Designing a minibinder against a DUF1905 domain-containing protein

The target is a DUF1905 domain-containing protein from Sphingobacteriia.

Target sequence: MIRPPSAAVSFFAHLEHVDGPMVHHVIIIPEKISEQFISGKGSVRILCRIGDKPEFPCALVPRHGRHVVIASLKLIKENNLLISSPFTMSIRSDPGNGLDLPEEFSEVLAQDEFAYKAFLALKDGGKRGYIYYIRQAKSIETRIKRSFEIAEKLKERFRE

Starting binder sequence: MIDYDNLTPEEEKKLLDLVEAAMEALDLIDDAEETGDTAEQVAEKILKILAKLGLDRKDFAKMVKKFIADFNLDEYAGAEELMDIIEEQQ

Here is the predicted structure of the unmutated complex.
Amino acid sequence: MIRPPSAAVSFFAHLEHVDGPMVHHVIIIPEKISEQFISGKGSVRILCRIGDKPEFPCALVPRHGRHVVIASLKLIKENNLLISSPFTMSIRSDPGNGLDLPEEFSEVLAQDEFAYKAFLALKDGGKRGYIYYIRQAKSIETRIKRSFEIAEKLKERFRE
Amino acid sequence: MIDYDNLTPEEEKKLLDLVEAAMEALDLIDDAEETGDTAEQVAEKILKILAKLGLDRKDFAKMVKKFIADFNLDEYAGAEELMDIIEEQQ
């Protein structure tokens, strides 16, 4: 299954403490809910709502046999989350999985199969890095220039 | 205000180097969840990369924070503290 529909799914979730090196809290989502969104082994971008607060983007992240939402202290405080108290949450798929290409880059890759295959082989972090580099340019002309630059850089790395 | 459309070739290379260093840094943060590296240990690895590439720590930290915000990468919730450690330089 590539992706579920954009319709939101509502459920009760709860906060747990974890002894991670940099992550100390996670939101536990029922397995029957999270499995509807899982696509492969990695993280999946979702749109999240806690209670009646505005929707926000985040990730469903694999951790120790479960899929969780990492909860920052800011998120916990803003939503008054407590470890002992379940809360209402809803999630839906984030269109584009956070990897929407700039139009100019999409067009360059569409015309260059080798560059496109090289881009797809990157980890998501690598993909986002090059998208960021291109997106920082505000003019179309500069975004086109950077798109060709990255396409050539990708092909160069994969040829040698 | 930085004019990202009129960077010199040197400034463009620096920007791309910063971006690629940020990509490696996020990989190191992901790896820490499996290896058990502390935030300090991850920061030390990142500082070595920045030193080797001659990249400014404050420029790097600012870009990583903006990168995380622009892509809504909340799974890197500890990264702001890590960037503060890197900016402080010790």

All structures here are computed, and every verdict on binding comes from those modelled interfaces, not from experiment.

1. With the starting binder as the baseline, what does K66→A do in helix 3? Result: The design ranks about the same, and the baseline stays. The lysine only grazes target Y132 and Q136, and alanine still grazes Y132, so the long, charged side chain seems to contribute little.

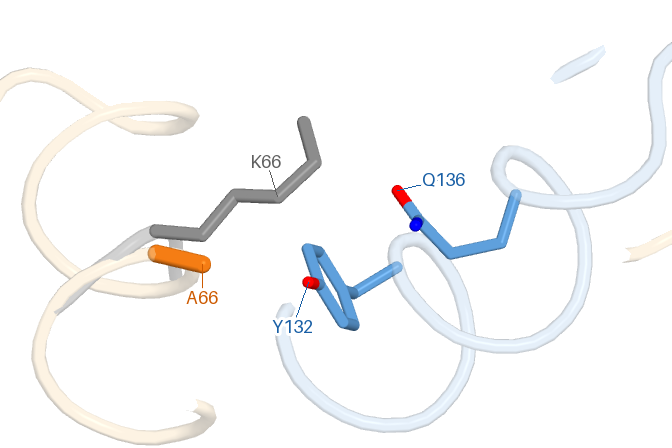
K66→A near target Y132 and Q136, with the old side chain gray, the new one orange and target residues blue. These views use one predicted model apiece and draw its polar contacts as dashes; a bond that most other predictions lack is treated as absent in the text.

2. How does the binder take L73→W, in the loop after helix 3? Result: It is predicted to bind more weakly, so the swap is dropped. Leucine packs against target R128, whereas tryptophan merely brushes target R45. Binder F67 also loses R128, and binder V19 and M63 lose target Y132. The bulky ring probably unsettles this patch, despite new salt bridges nearby.

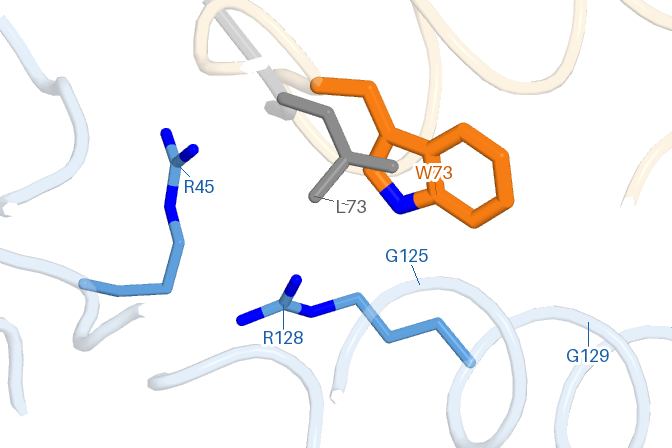
L73→W with target R45, G125, R128 and G129.

3. Does L82→I, in helix 4, make a difference? Result: Predicted binding is essentially unchanged, and leucine stays. Both side chains rest against target M22, which appears to accept either hydrophobic shape.

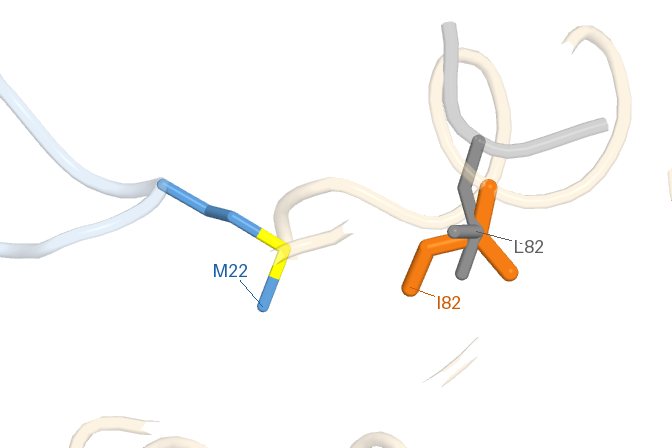
L82→I beside target M22.

4. What follows from pairing V19→I and E33→P in helix 1? Result: The pair is expected to hurt, and neither is kept. Isoleucine adds target Y133 to valine's contacts with G129 and Y132. Proline gives up glutamate's packing on target P21 and R63 and lacks the backbone hydrogen a helix normally uses. That makes it the likelier culprit, though the swaps are not separated.

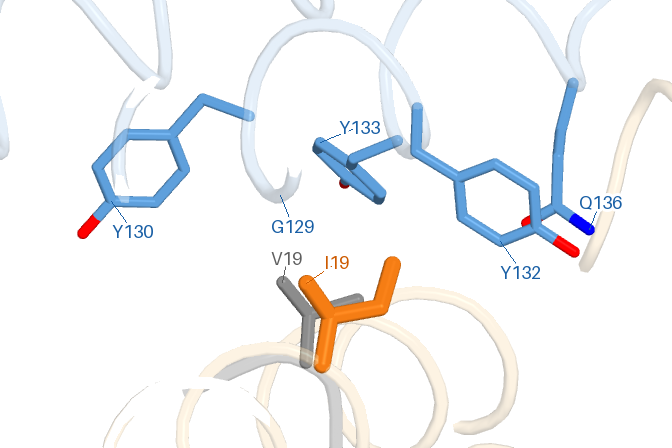
V19→I with target G129, Y130, Y132, Y133 and Q136.

5. What about L15→G in helix 1, with A69→K and F71→N in helix 3? Result: This design ranks better and becomes the baseline. Glycine gives up most of leucine's contact with target Y133, and asparagine loses phenylalanine's packing on target R128, I131 and Y132. Position 69 makes no steady contact either way. Elsewhere, binder Y4 gains a hydrogen bond to target Q136, and binder D5 to target S139 and T142. Shedding bulk may let the binder settle differently, but no single swap can be credited.

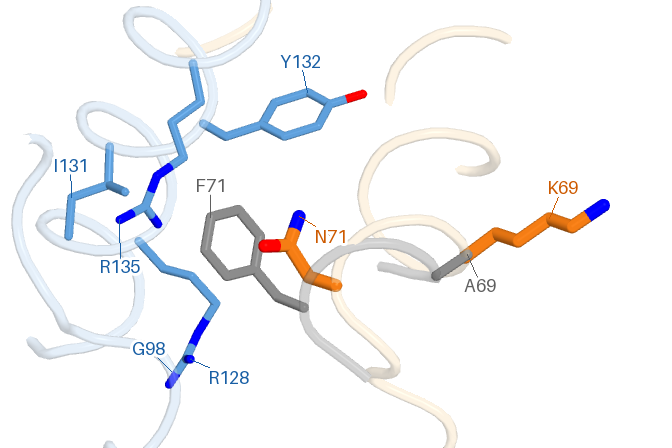
F71→N and A69→K with target G98, R128, I131, Y132 and R135.

6. How do M23→K, I29→W and D30→E fare together in helix 1? Result: They are predicted to diminish binding sharply and are discarded. Unlike methionine, lysine misses target G129 and brings a positive charge close to target R157. Tryptophan keeps isoleucine's contact with target M22, while the new glutamate only skims target K123 and G125. Binder E20 also loses its salt bridge to target K153. Charge repulsion is plausible, though the other swaps may share the blame.

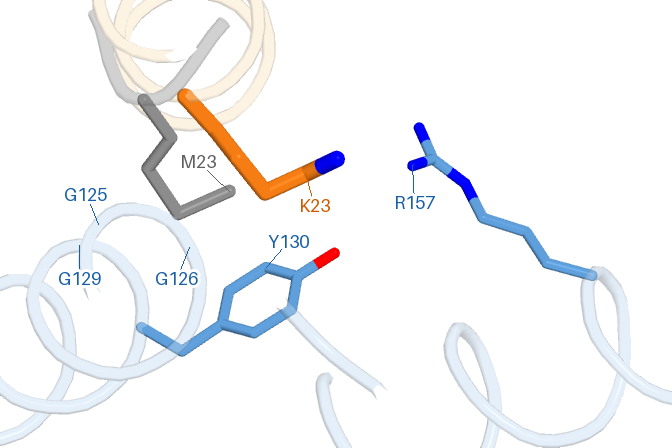
M23→K with target G125, G126, G129, Y130 and R157.

7. Where do Y4→N in the opening loop, V19→A in helix 1 and A39→L in helix 2 lead? Result: The design ranks worse, leaving the baseline in place. Asparagine trades tyrosine's hydrogen bond to target Q136 for bonds to R146. Alanine keeps target Y133 but no longer reaches G129, while leucine builds a faint contact into packing on target P21 and M22. The losses at positions 4 and 19 may outweigh the gains.

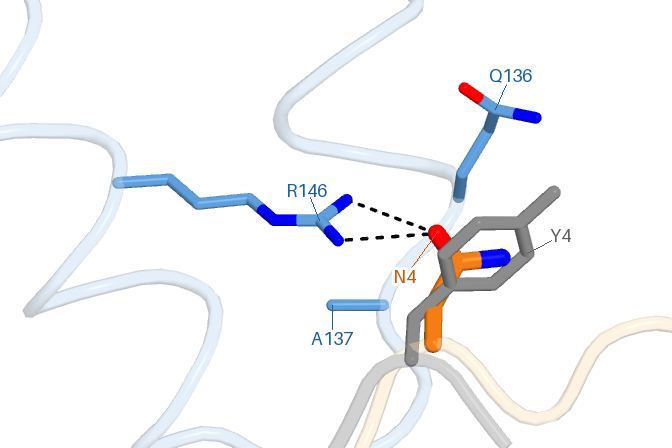
Y4→N with target Q136, A137 and R146.

8. What happens with D5→T alone, in the opening loop? Result: Weaker binding is predicted, so aspartate stays. It hydrogen-bonds to the backbone of target K138 and S139, and to the S139 and T142 side chains. Threonine holds no steady contact, and binder Y4 loses its bond to target Q136. A carboxylate, able to accept several hydrogen bonds at once, seems well suited to this target loop.

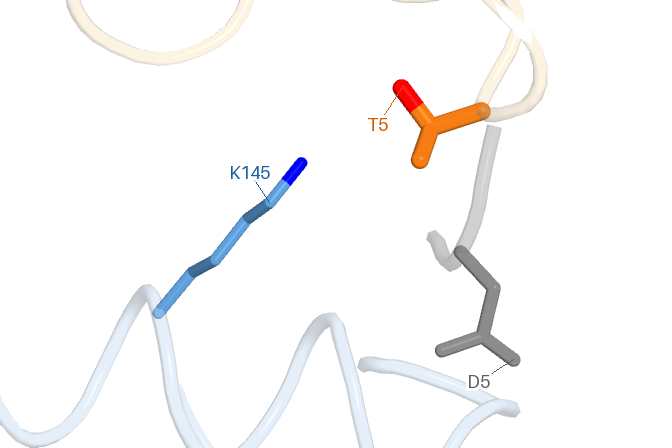
D5→T with target K145, the old binder laid onto the new pose.

9. What comes of E12→D and E20→W in helix 1, plus E75→V in the loop before helix 4? Result: The design ranks far worse and is set aside. In the baseline, E12 forms a salt bridge with target R146, E20 with target K153 and R157, and E75 with target R45. The variant cannot be placed reliably on the target, so its contacts are unknown. Shortening one acidic side chain and removing two others probably costs too much against this basic surface.

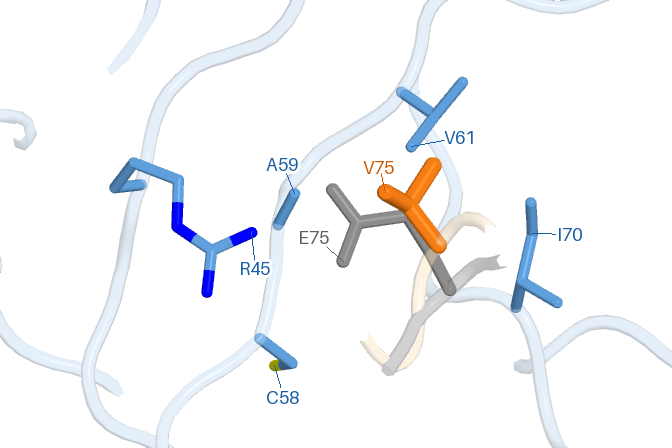
E75→V with target R45, C58, A59, V61 and I70, the variant laid onto the earlier design's pose.

10. Does neutralizing a charge with E34→Q, in helix 1, matter? Result: The ranking hardly moves, and the baseline stands. Glutamate has no steady partner, and glutamine only brushes target P62, R63 and H64, suggesting a position at the rim of the interface.

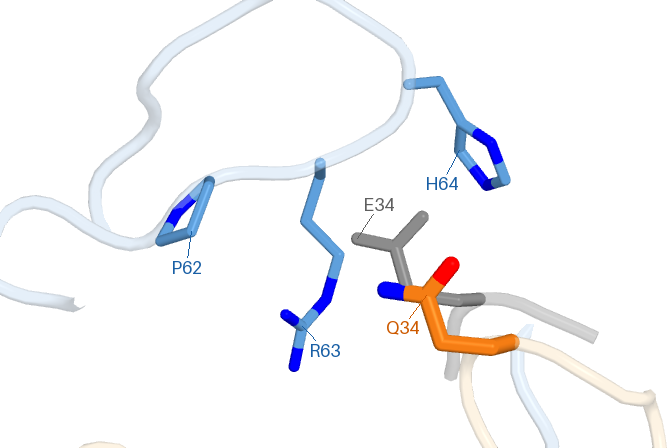
E34→Q with target P62, R63 and H64.

11. How does A39→Y in helix 2 combine with L73→E in the loop after helix 3? Result: The combination is expected to hurt badly and is not kept. Tyrosine packs on target M22, where alanine only grazed P21. Glutamate finds a salt bridge with target K74 but abandons leucine's packing on R128, and binder N72 loses its backbone bond to target R45. As in design 2, leaving R128 accompanies a setback, though the tyrosine may contribute.

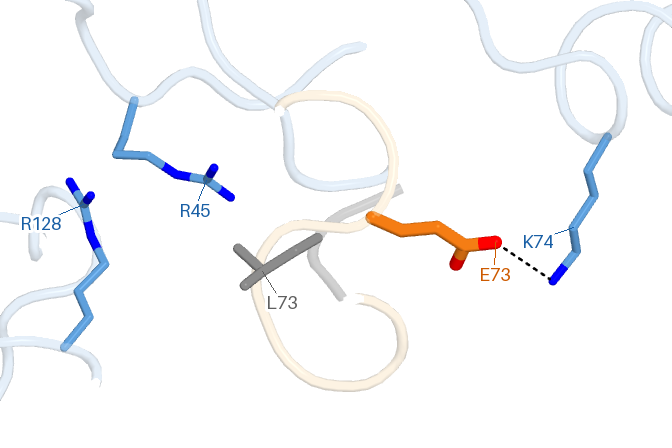
L73→E with target R45, K74 and R128.

12. What is the effect of E12→A in helix 1, N72→H in the loop after helix 3 and A79→P in helix 4? Result: This binder is predicted to bind more weakly, so all three are dropped. Alanine forfeits glutamate's salt bridge to target R146 and hydrogen bond to target Y133. Histidine preserves asparagine's backbone bond to target R45 and packing on P57, and position 79 has no steady contact before or after. The missing acid is the most visible explanation, though proline could also disturb its helix.

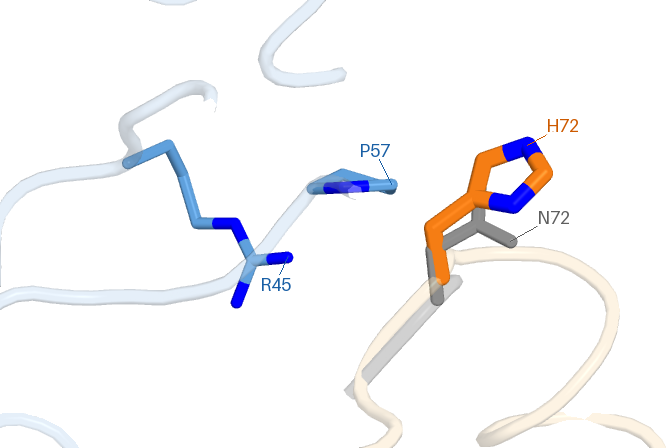
N72→H with target R45 and P57.

13. What if V19→I returns in helix 1, now with G54→N in a loop? Result: The pair is predicted to boost binding, and both join the baseline. Isoleucine keeps valine's contacts with target G129 and Y133 and adds Y132, while binder E12 gains a salt bridge to target K145. Position 54 has no steady target contact in either form. Fuller hydrophobic packing is a reasonable explanation, and would point to proline as the trouble in design 4, but an indirect effect of N54 remains possible.

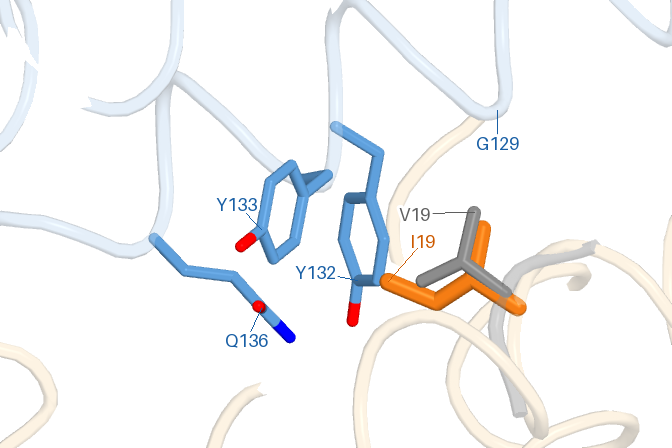
V19→I with target G129, Y132, Y133 and Q136.

14. How do M23→Y and E34→I play out in helix 1? Result: No real change in binding is predicted, and the baseline holds. Tyrosine keeps methionine's contacts with target G126 and G129 and exchanges Y130 for G125. Isoleucine loses glutamate's faint contact with target P62, R63 and H64. Neither position seems to profit from these side chains.

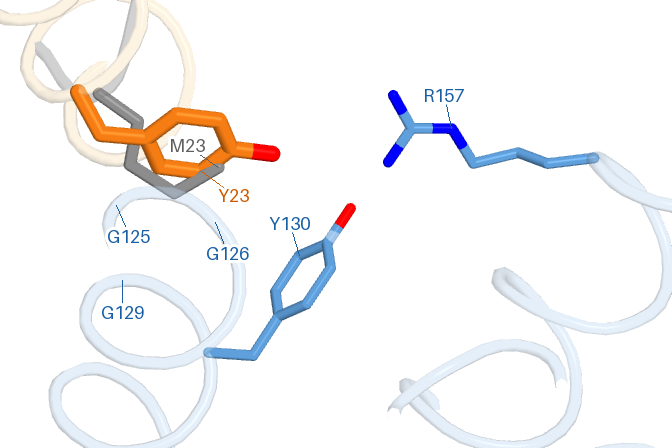
M23→Y with target G125, G126, G129, Y130 and R157.

15. What about E34→Y in helix 1 with E75→W in the loop before helix 4? Result: The design ranks much worse and is discarded. Position 34 stays marginal, just grazing target P62. Tryptophan keeps glutamate's packing on target A59 and I70 and adds C58, but cannot form the salt bridge to R45. Since position 34 has tolerated other swaps, that lost charge pair is the likelier cause.

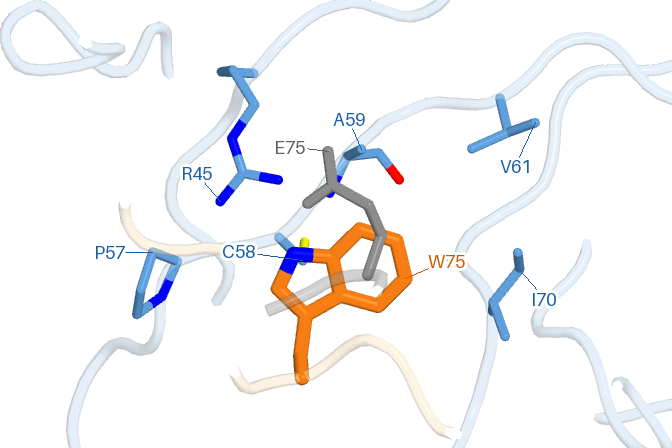
E75→W with target R45, P57, C58, A59, V61 and I70, the old binder laid onto the new pose.

16. What does M23→T do by itself in helix 1? Result: Tighter binding is predicted, and this design becomes the baseline. Methionine lies across target G126, G129 and Y130, whereas threonine packs only on G125. The contacts do not explain the gain, although a compact side chain may sit more easily against this glycine-rich stretch of helix.

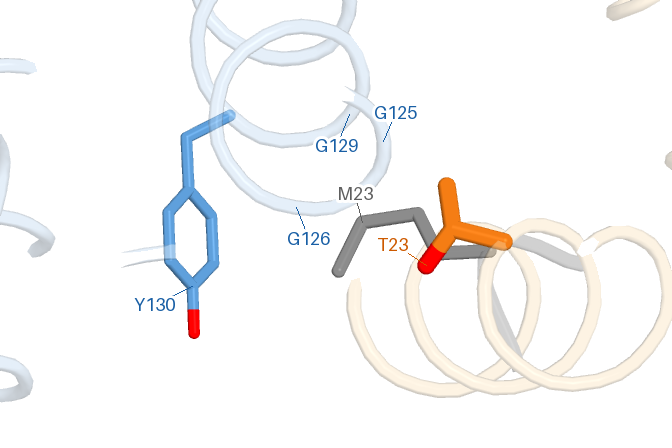
M23→T with target G125, G126, G129 and Y130.

The best design overall is design 16, which carries L15→G, V19→I, M23→T, G54→N, A69→K and F71→N. It ranks far better than the start, and its interface is predicted with confidence.

Final binder sequence: MIDYDNLTPEEEKKGLDLIEAATEALDLIDDAEETGDTAEQVAEKILKILAKLNLDRKDFAKMVKKFIKDNNLDEYAGAEELMDIIEEQQ

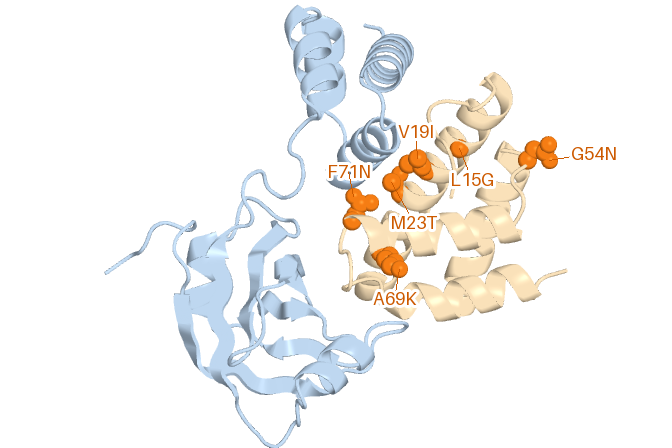
The whole final complex, with the target pale blue, the binder pale orange and side chains that differ from the start as orange spheres.

For this target, the predictions favor a hydrophobic center bordered by acidic side chains. Binder L16, I19 and F67 together cover target G129, Y130, Y132, Y133 and I150, while L73 packs on target R128, and I29 and L82 on target M22. Around them, binder E12 pairs with target K145 and R146, E20 with K153, E33 with R63 and E75 with R45. Binder Y4 and D5 hydrogen-bond to the target stretch from Q136 to T142.

Single swaps give the clearest support to aspartate at binder position 5, leucine over tryptophan at 73 and threonine over methionine at 23. Combined swaps suggest keeping the glutamates and show that bulk at 15 and 71 is dispensable, while positions 34 and 66 appear tolerant. With the same caution about combined swaps, the predictions argue against lysine at 23, proline at 33 and trading a salt bridge for hydrophobic bulk at 75.